This page follows a nanobody, a single-domain antibody fragment of 124 residues, as it is altered one swap at a time against ketohydroxyglutarate aldolase from the bacterium *Nesterenkonia*. The structures and binding effects described here all come from computation; none has been measured at the bench. Residues are numbered sequentially along each chain shown, not by an antibody scheme.

The target, possibly one domain of the enzyme: MTEQEWVVTVADVYLTHLDDVIADLESVGFRPSGVLRSLGQVTGCTSAAHASADSVRGALASVTGVTAVDAVHRYRAAPPDADIQ

The starting nanobody: QVQLQESGGGLVQAGGSLRLSCAASGRTISTYDVGWFRQAPGKEREFVATVLARNDVVVYADFVKGRFTLSRDNAKNMVYLQMNSLKPEDTAVYYCGAIERGKNIYLEEYYDYWGQGTQVTVSS

Here is the predicted structure of the unmutated complex.
């Protein structure tokens, strides 16, 4: 609950302005960890301390140039089968 | 060096509406985003909404749930918070604050400048 990882997809026409898109993402609490330019994607995380994951996803998706925001879900070593969808 | 002045607070009945204004001025205002926090007695100042100046993207706190609308008039350096469907729990002092671009807008400690606050009281 304290951290959520995201993959943010940026429209091709905004890739020449990616620094601006990233700055806007950072304003809404995104901390970038990687850029996949061939895919137009930026990876990073947010803290859920001040907003729900749904609200944070909405804020990220609202940034000009963003076309998709996908949550990263990690599997544990233990068998967590009851809540896998 | 940024100056912020709130106005528009007052007493309103539950279900009513109120529009807050924040007048912003100063030589460096163009590098700042302006938003709203609120503080009820005995509680911490909490994020309400902020508009990103570069592209007018607005981010709202979860409790807003579509009831408030934040807008901006760049020509006048004014930010407006239209508050509809007000509830008694919205009673608080509302503060506008200014934050540098790229800083996390949810965290009050990153806001470098604040107004004096305007009281909003919602009666049942």
């Amino acid at each position: 609950m304290t951290e959520q990882e995201w993959v943010v997809t940026v429209a091709d026409v905004y890739l020449t302005h990616l620094d601006d898109v990233i700055a806007d993402l950072e304003s809404v609490g995104f901390r970038p960890s990687g850029v996949l330019r061939s895919l137009g994607q930026v990876t990073g995380c947010t803290s859920a301390a001040h907003a729900s994951a749904d609200s944070v996803r909405g804020a990220l998706a609202s940034v000009t140039g963003v076309t998709a925001v996908d949550a990263v879900h990690r599997y544990r070593a233990a068998p967590p089968d009851a809540d896998i969808q | 060096q940024v100056q912020l002045q709130e106005s528009g607070g007052g007493l309103v009945q539950a279900g009513g509406s109120l529009r807050l204004s924040c007048a912003a001025s100063g030589r460096t205002i163009s590098t700042y985003d302006v938003g709203w926090f609120r503080q009820a007695p005995g509680k911490e100042r909490e994020f309400v909404a902020t508009v990103l100046a570069r592209n007018d993207v607005v981010v709202y706190a979860d409790f807003v749930k579509g009831r408030f609308t934040l807008s901006r008039d760049n020509a006048k350096n004014m930010v407006y918070l239209q508050m509809n469907s007000l509830k008694p729990e919205d009673t608080a002092v509302y503060y506008c604050g200014a934050i540098e671009r790229g800083k996390n807008i949810y965290l009050e400690e990153y806001y470098d400048y604040w107004g004096q606050g305007t009281q909003v009281t919602v009666s049942s």

In its modelled pose, the starting design reaches the target with its second and third binding loops, CDR2 and CDR3. The surface it covers is largely helical and has an acidic patch at the target's Asp20 and Asp24. The binder's Arg54 (CDR2) and Arg101 (CDR3) form salt bridges there. CDR3 also runs along the target's Ser27, where Gly102 and Ile105 make backbone hydrogen bonds, and ends with Tyr106 and Leu107 against the target's His50. On the CDR2 side, Val57 and Val59 rest on Ser62 and Ala59. This design is the first reference. Each step makes one swap in the current reference, and a swap is kept only if it scores above it.

### Step 1: Gly102 to Arg

Problem: Gly102 sits in CDR3 and has no side chain. What happens when it becomes arginine, long and positively charged, near an acidic patch?

Solution: The swap scores below the reference and is dropped. In the reference, Gly102 uses its backbone to hydrogen-bond the target's Ser27. With Arg102 the model no longer settles on a reliable placement, so no new contacts can be read. Probably the bulk of the side chain matters more here than its attractive charge.

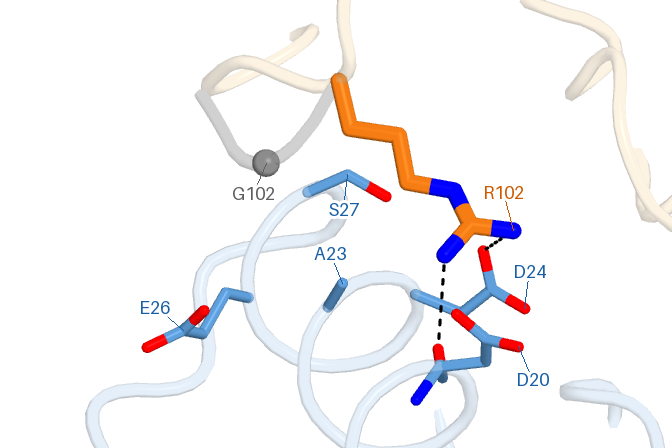
Gly102 to Arg, with the old side chain in gray, the new one in orange and the target's Asp20, Ala23, Asp24, Glu26 and Ser27 in blue. Each close-up shows one of several predicted models, with close polar atoms joined by dashes; the text follows the consensus of the predictions, so the two can differ.

### Step 2: Gly102 to Pro

Problem: Proline is far smaller than arginine, but its ring stiffens the backbone. How does it fare at position 102?

Solution: It is predicted to be very harmful, and the reference stays. The contact at stake is again the backbone hydrogen bond to the target's Ser27, and again the modelled pose is too uncertain to show what replaces it. A rigid ring is likely a poor substitute for flexible glycine where the backbone itself does the work.

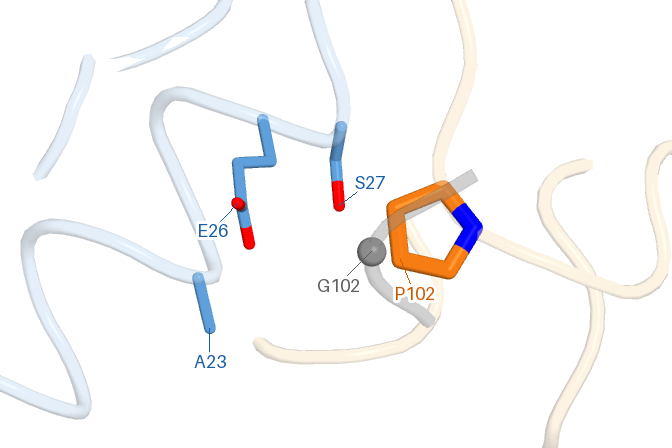
Gly102 to Pro, beside the target's Ala23, Glu26 and Ser27.

### Step 3: Asn55 to Asp

Problem: Asn55 lies in CDR2. Aspartate has nearly the same shape but carries a negative charge. What does that charge do here?

Solution: The swap scores above the reference, and Asp55 is carried forward. At first sight this is surprising: Asn55 hydrogen-bonds the target's Asp24, and Asp55 gives that up, keeping only its packing on Thr64. The gains appear next door, where the binder's Arg54 now packs on Asp24 and Thr64 and hydrogen-bonds the backbone of Thr64. Perhaps the new negative charge helps to steady the positive Arg54.

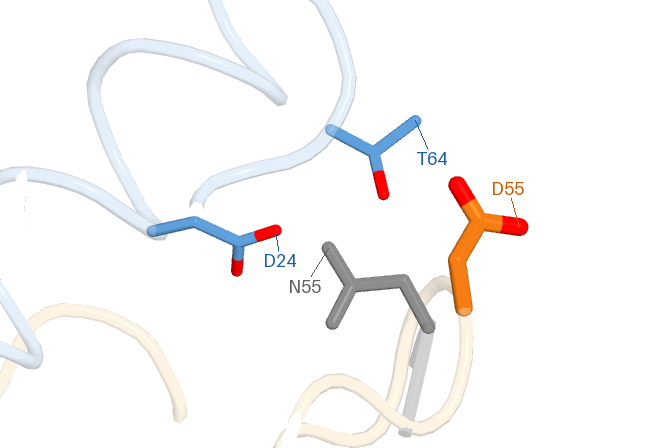
Asn55 to Asp, with the target's Asp24 and Thr64.

### Step 4: Val57 to Ala

Problem: Val57 is a small greasy residue in CDR2. Does trimming it to alanine change much?

Solution: It does: the variant scores far below the reference and is set aside. Val57 packs on the target's Ser62, whereas the model gives no dependable position for the Ala57 version. Alanine is smaller and buries less greasy surface, which may be enough to loosen this edge of the interface.

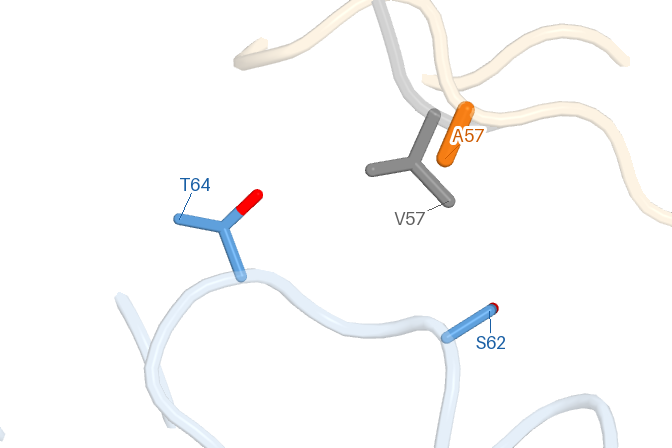
Val57 to Ala, with the target's Ser62 and Thr64.

### Step 5: Arg54 to Lys

Problem: Arg54, in CDR2, is positively charged, and so is lysine. Is the charge all that counts?

Solution: Apparently not, since the swap is predicted to bind much more weakly. The reference keeps Arg54, which packs on the target's Asp20, Asp24 and Thr64, forms a salt bridge with Asp24 and hydrogen-bonds the backbone of Thr64. Lys54 forms a salt bridge with Asp20 and still packs on Asp24, but loses Thr64 altogether. Arginine's larger, flatter head group probably serves several neighbors at once better than lysine's single amine.

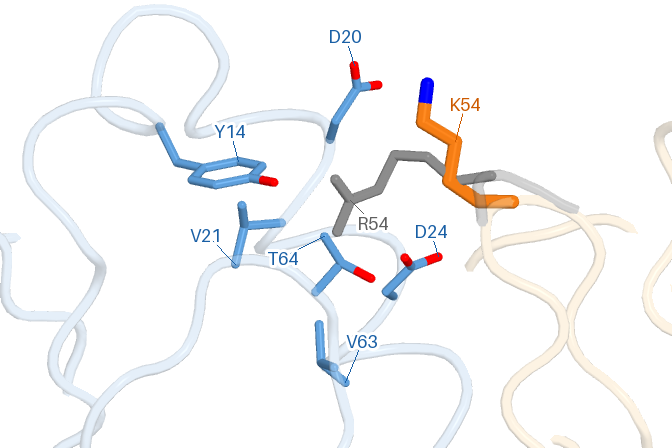
Arg54 to Lys, among the target's Tyr14, Asp20, Val21, Asp24, Val63 and Thr64.

### Step 6: Arg101 to Ser

Problem: Arg101 is the other arginine facing the target, in CDR3. Can short, neutral serine stand in for it?

Solution: This variant falls far below the reference and is not kept. Arg101 forms salt bridges with the target's Asp20 and Asp24 and hydrogen-bonds the backbone of Asp20. Serine has no charge to offer those acids, and its complex cannot be modelled with confidence. Losing the charge is the likeliest reason.

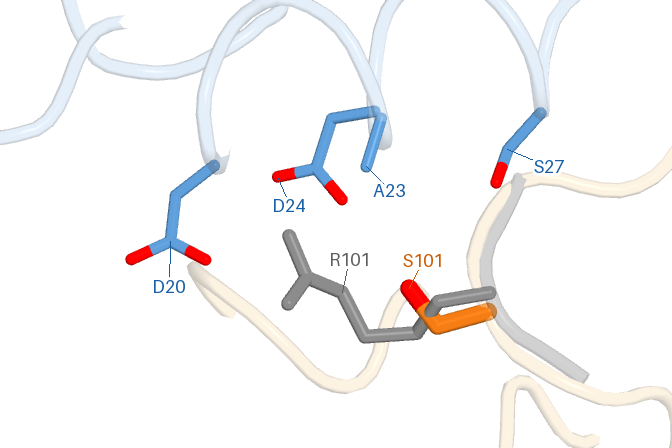
Arg101 to Ser, the variant laid onto the earlier design's pose, with the target's Asp20, Ala23, Asp24 and Ser27.

### Step 7: Tyr106 to Phe

Problem: Tyr106 is near the end of the CDR3 contact. Phenylalanine keeps the ring and drops only the hydroxyl. Does the hydroxyl matter?

Solution: The swap is predicted to be harmful, though not drastically so, and Tyr106 stays. Both side chains pack on the target's Val28 and His50, so the listed contacts do not explain the drop. All that can be said is that the model prefers the ring with its hydroxyl.

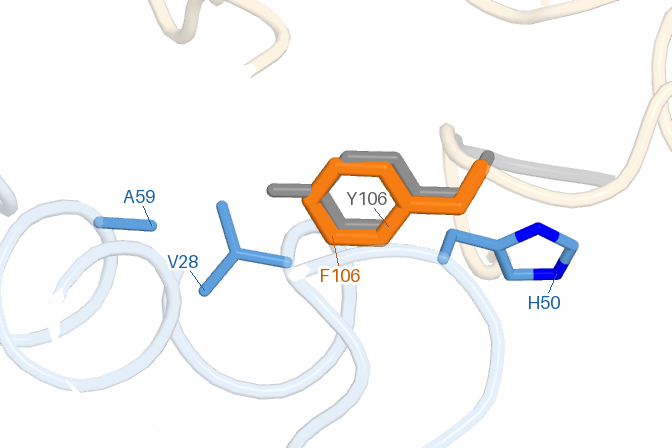
Tyr106 to Phe, with the target's Val28, His50 and Ala59.

### Step 8: Leu52 to Glu

Problem: Leu52 is a greasy CDR2 residue. What if it becomes glutamate, similar in length but negatively charged?

Solution: Glutamate is predicted to weaken binding greatly, and the reference is unchanged. Leu52 packs on the target's Asp24; with Glu52, no trustworthy pose emerges. A negative charge placed near an acid should be repelled, and the greasy surface is lost as well.

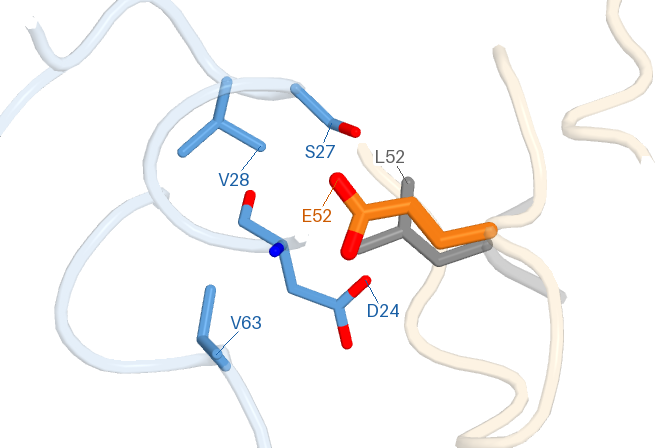
Leu52 to Glu, the variant laid onto the earlier design's pose, with the target's Asp24, Ser27, Val28 and Val63.

### Step 9: Asn104 to Pro

Problem: Asn104 is in the middle of CDR3. How does the loop take a proline there?

Solution: Badly, according to the model: the score is far below the reference, and Asn104 is retained. Yet Asn104 makes only light contact with the target's Glu26, Ser27 and Gly29, so lost side-chain contact seems too small a cause. The Pro104 pose is unreliable, and proline's stiffness may disturb the loop around it.

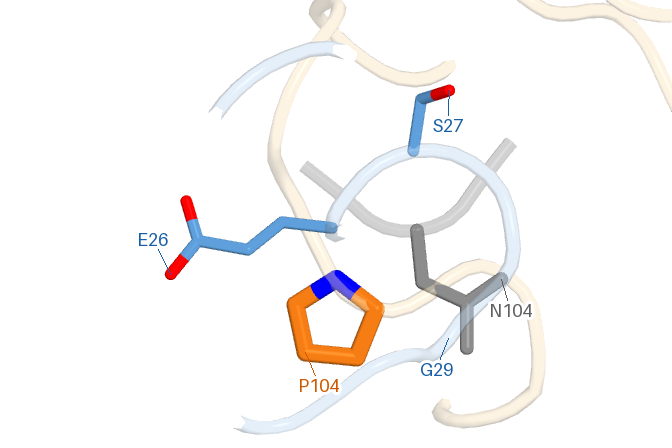
Asn104 to Pro, with the target's Glu26, Ser27 and Gly29.

### Step 10: Leu52 to Val

Problem: Valine is greasy like leucine but shorter. Is being greasy enough at position 52?

Solution: No. This swap too scores far below the reference and goes no further. The packing of Leu52 on the target's Asp24 is not replaced by anything the model can place with confidence. Since valine adds no charge, its smaller size is the probable problem.

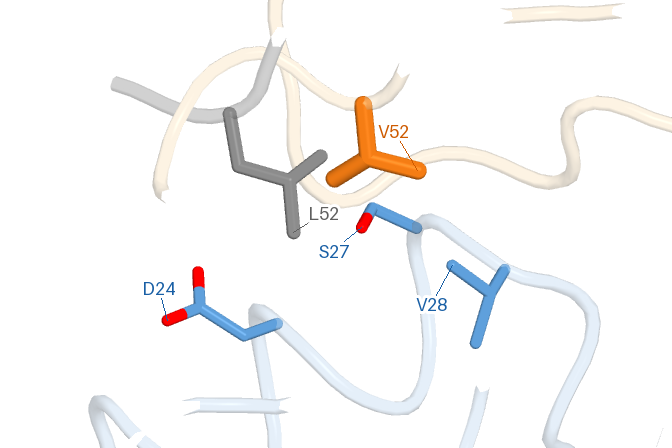
Leu52 to Val, with the target's Asp24, Ser27 and Val28.

### Step 11: Gly102 to Tyr

Problem: Tyrosine is often a good contact residue in antibodies. Can a large aromatic ring at position 102 earn its place?

Solution: It is predicted to be strongly harmful, so Gly102 remains. The glycine's backbone hydrogen-bonds the backbone of the target's Ala23 and also Ser27. Tyr102 packs on Ala23 and Asp24 instead, and the whole pose shifts. Arg54 loses its packing on Asp20 and Asp24 but gains hydrogen bonds to Ser62 and the backbone of Ala59; Leu52 gains Val28, while the binder's Asp33 loses its hydrogen bond to Ser27. The ring probably needs room that the original pose lacks.

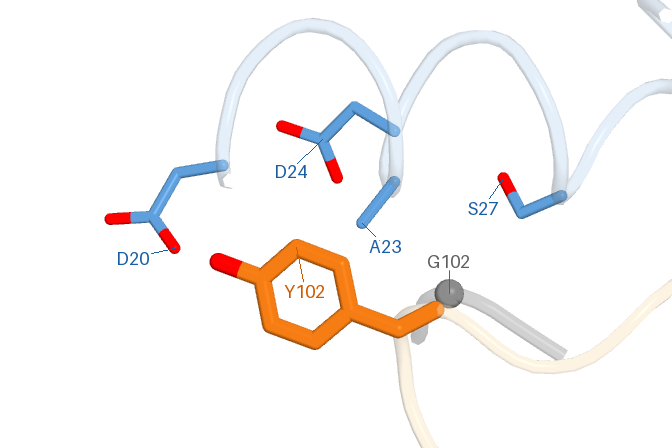
Gly102 to Tyr, the old binder laid onto the new pose, with the target's Asp20, Ala23, Asp24 and Ser27.

### Step 12: Tyr106 to His

Problem: Histidine also has a ring, but a smaller and more polar one. Does it suit position 106?

Solution: The variant scores far below the reference, which keeps its tyrosine. Tyr106 packs on the target's Val28 and His50, and the model cannot settle how His106 would meet them. A smaller, more polar ring likely covers this surface less well.

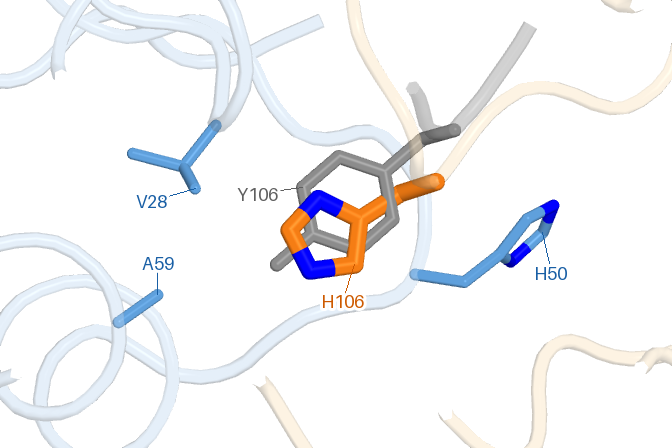
Tyr106 to His, with the target's Val28, His50 and Ala59.

### Step 13: Tyr106 to Leu

Problem: Leucine is greasy but has no ring. Can it do the job of Tyr106?

Solution: Not in the prediction, where binding becomes much weaker; the swap is rejected. The same packing on the target's Val28 and His50 is at stake, and the new pose is again uncertain. Greasiness without a flat aromatic ring seems insufficient.

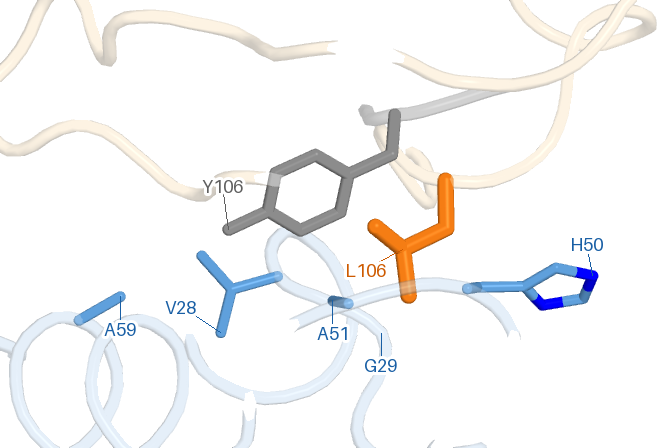
Tyr106 to Leu, with the target's Val28, Gly29, His50, Ala51 and Ala59.

### Step 14: Tyr106 to Thr

Problem: Threonine keeps a hydroxyl but is small and has no ring. What does it do at position 106?

Solution: It scores far below the reference and is discarded. No firm pose shows Thr106 replacing the tyrosine's packing on the target's Val28 and His50. The small side chain probably leaves much of that surface uncovered, hydroxyl or not.

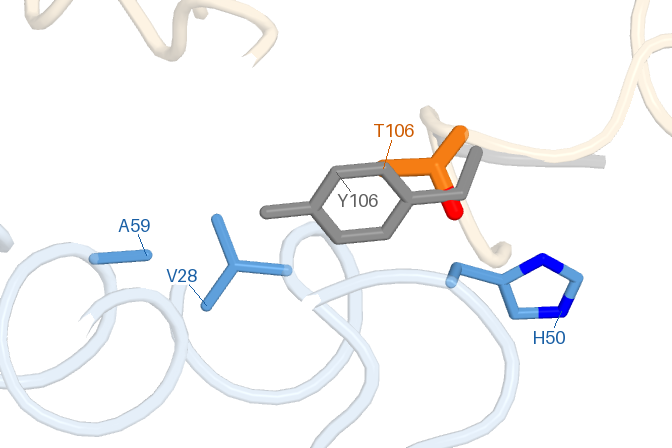
Tyr106 to Thr, the variant laid onto the earlier design's pose, with the target's Val28, His50 and Ala59.

### Step 15: Ile105 to Thr

Problem: Ile105 is a greasy CDR3 residue. Threonine is similarly branched but polar. Is that a fair exchange?

Solution: The swap is predicted to be very harmful, and Ile105 stays. Locally little seems lost: Thr105 keeps the backbone-to-backbone hydrogen bond with the target's Ser27 and the packing on it, and its side chain adds another hydrogen bond to that backbone. Elsewhere, Leu52 gains Val28, but Arg54 loses its packing on Thr64 and Leu107 its packing on His50. The loss of greasy surface may outweigh the extra bond.

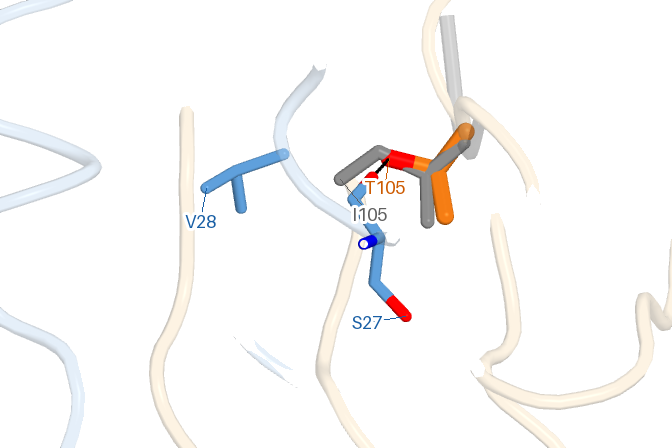
Ile105 to Thr, with the target's Ser27 and Val28.

### Step 16: Ile105 to Phe

Problem: Phenylalanine is greasy and bigger than isoleucine. Does position 105 welcome the extra size?

Solution: The result lands far below the reference, so nothing changes. Ile105 packs on the target's Ser27 and pairs with it backbone to backbone; with Phe105 the model finds no pose worth relying on. The ring is probably too bulky for this spot.

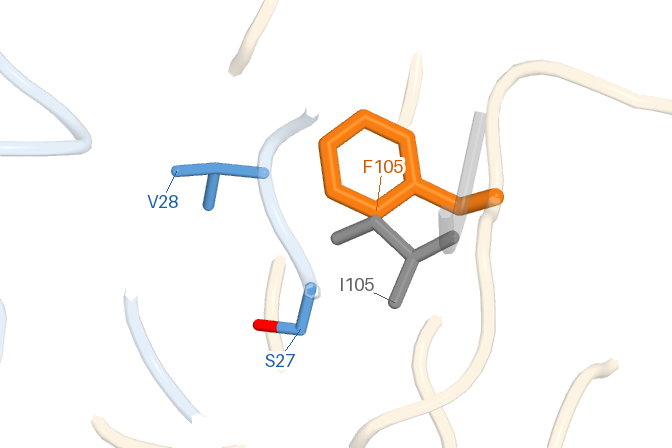
Ile105 to Phe, with the target's Ser27 and Val28.

### Step 17: Asp33 to Asn

Problem: Asp33 belongs to CDR1, the first binding loop. Asparagine matches its shape but is neutral. What does removing the charge do?

Solution: The variant scores far above the reference, and Asn33 is carried forward alongside Asp55. The listed contact is the same before and after, a hydrogen bond to the target's Ser27, so it cannot account for the gain. One possible reason is that a neutral side chain avoids repulsion from the target's nearby acids.

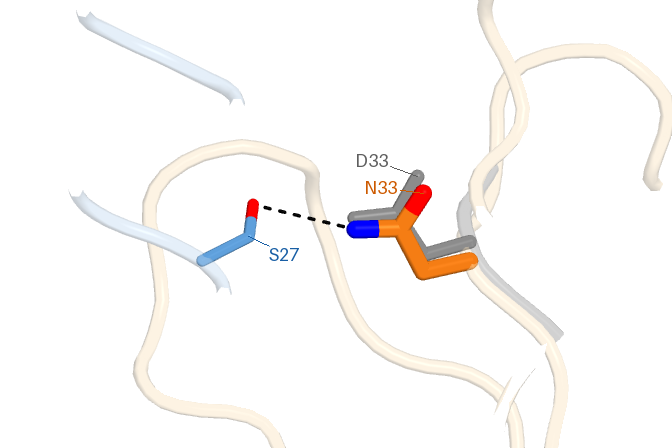
Asp33 to Asn, with the target's Ser27.

### Step 18: Arg54 to Asn

Problem: Position 54 now receives asparagine, which is polar, shorter and uncharged. Can it hold the acidic patch?

Solution: Only in part: the swap is predicted to bind more weakly, and Arg54 is kept. Asn54 hydrogen-bonds the target's Asp24, but the salt bridge to Asp24 and the contacts with Asp20 and Thr64 are gone. Arg101 gains packing on Asp20 and Ala23, while Leu52 loses Asp24 and Gly102 loses its backbone bond with Ala23. The shorter side chain probably cannot span all of arginine's partners.

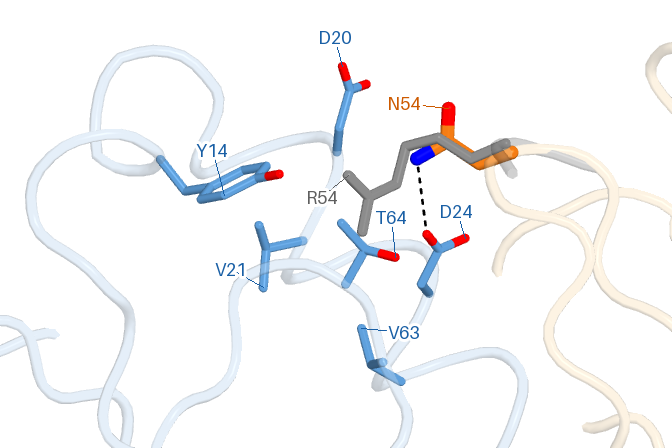
Arg54 to Asn, among the target's Tyr14, Asp20, Val21, Asp24, Val63 and Thr64.

### Step 19: Asn104 to Tyr

Problem: Asn104 touches the target lightly. Does a large aromatic side chain make better use of the position?

Solution: It scores below the reference, which stands. Asn104 packs only on the target's Gly29, whereas Tyr104 packs on Val28, Gly29 and His50 and hydrogen-bonds His50. Against that, Val59 loses Ala59, Asp62 loses its hydrogen bond to Ser52, and Ile105 loses Val28. The bulky ring may win its own contacts at its neighbors' expense.

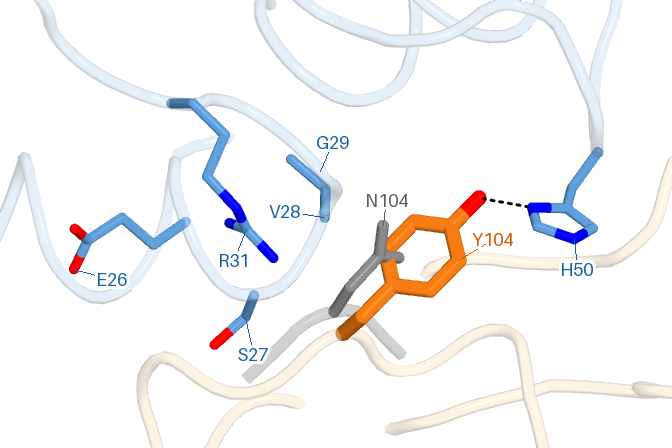
Asn104 to Tyr, with the target's Glu26, Ser27, Val28, Gly29, Arg31 and His50.

### The design that results

The best design overall is the reference with Asn33 and Asp55, predicted to bind far more tightly than the starting nanobody: QVQLQESGGGLVQAGGSLRLSCAASGRTISTYNVGWFRQAPGKEREFVATVLARDDVVVYADFVKGRFTLSRDNAKNMVYLQMNSLKPEDTAVYYCGAIERGKNIYLEEYYDYWGQGTQVTVSS

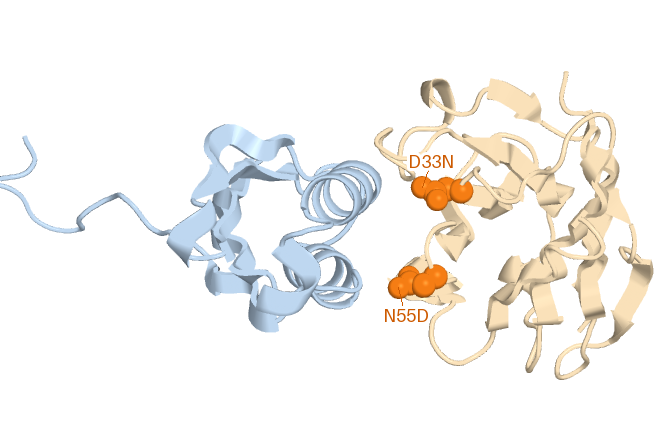
The whole final complex, target in pale blue and binder in pale orange, with the side chains that differ from the start as orange spheres.

### What this target wants from a binder

The predictions favor arginine at 54 and 101, facing the target's Asp20 and Asp24. At 54, neither lysine's charge nor asparagine's hydrogen bond is enough. Between the arginines and the CDR3 tip, they favor greasy residues of the right size: leucine at 52, valine at 57 and isoleucine at 105. Position 106 calls for a large aromatic, tyrosine ahead of phenylalanine.

Gly102 is best left alone, as arginine, proline and tyrosine all score lower there. Asn104 makes little contact, yet proline and tyrosine both do worse, so a light touch does not mean a free position.

Charge needs care near the acidic patch. Glutamate at 52 is predicted to be harmful and neutral Asn33 helpful, yet Asp55 also helps, perhaps through Arg54, despite lying close to the target's Asp24. Val59, Asp62 and Leu107 also touch the target but were never varied, so their importance remains open.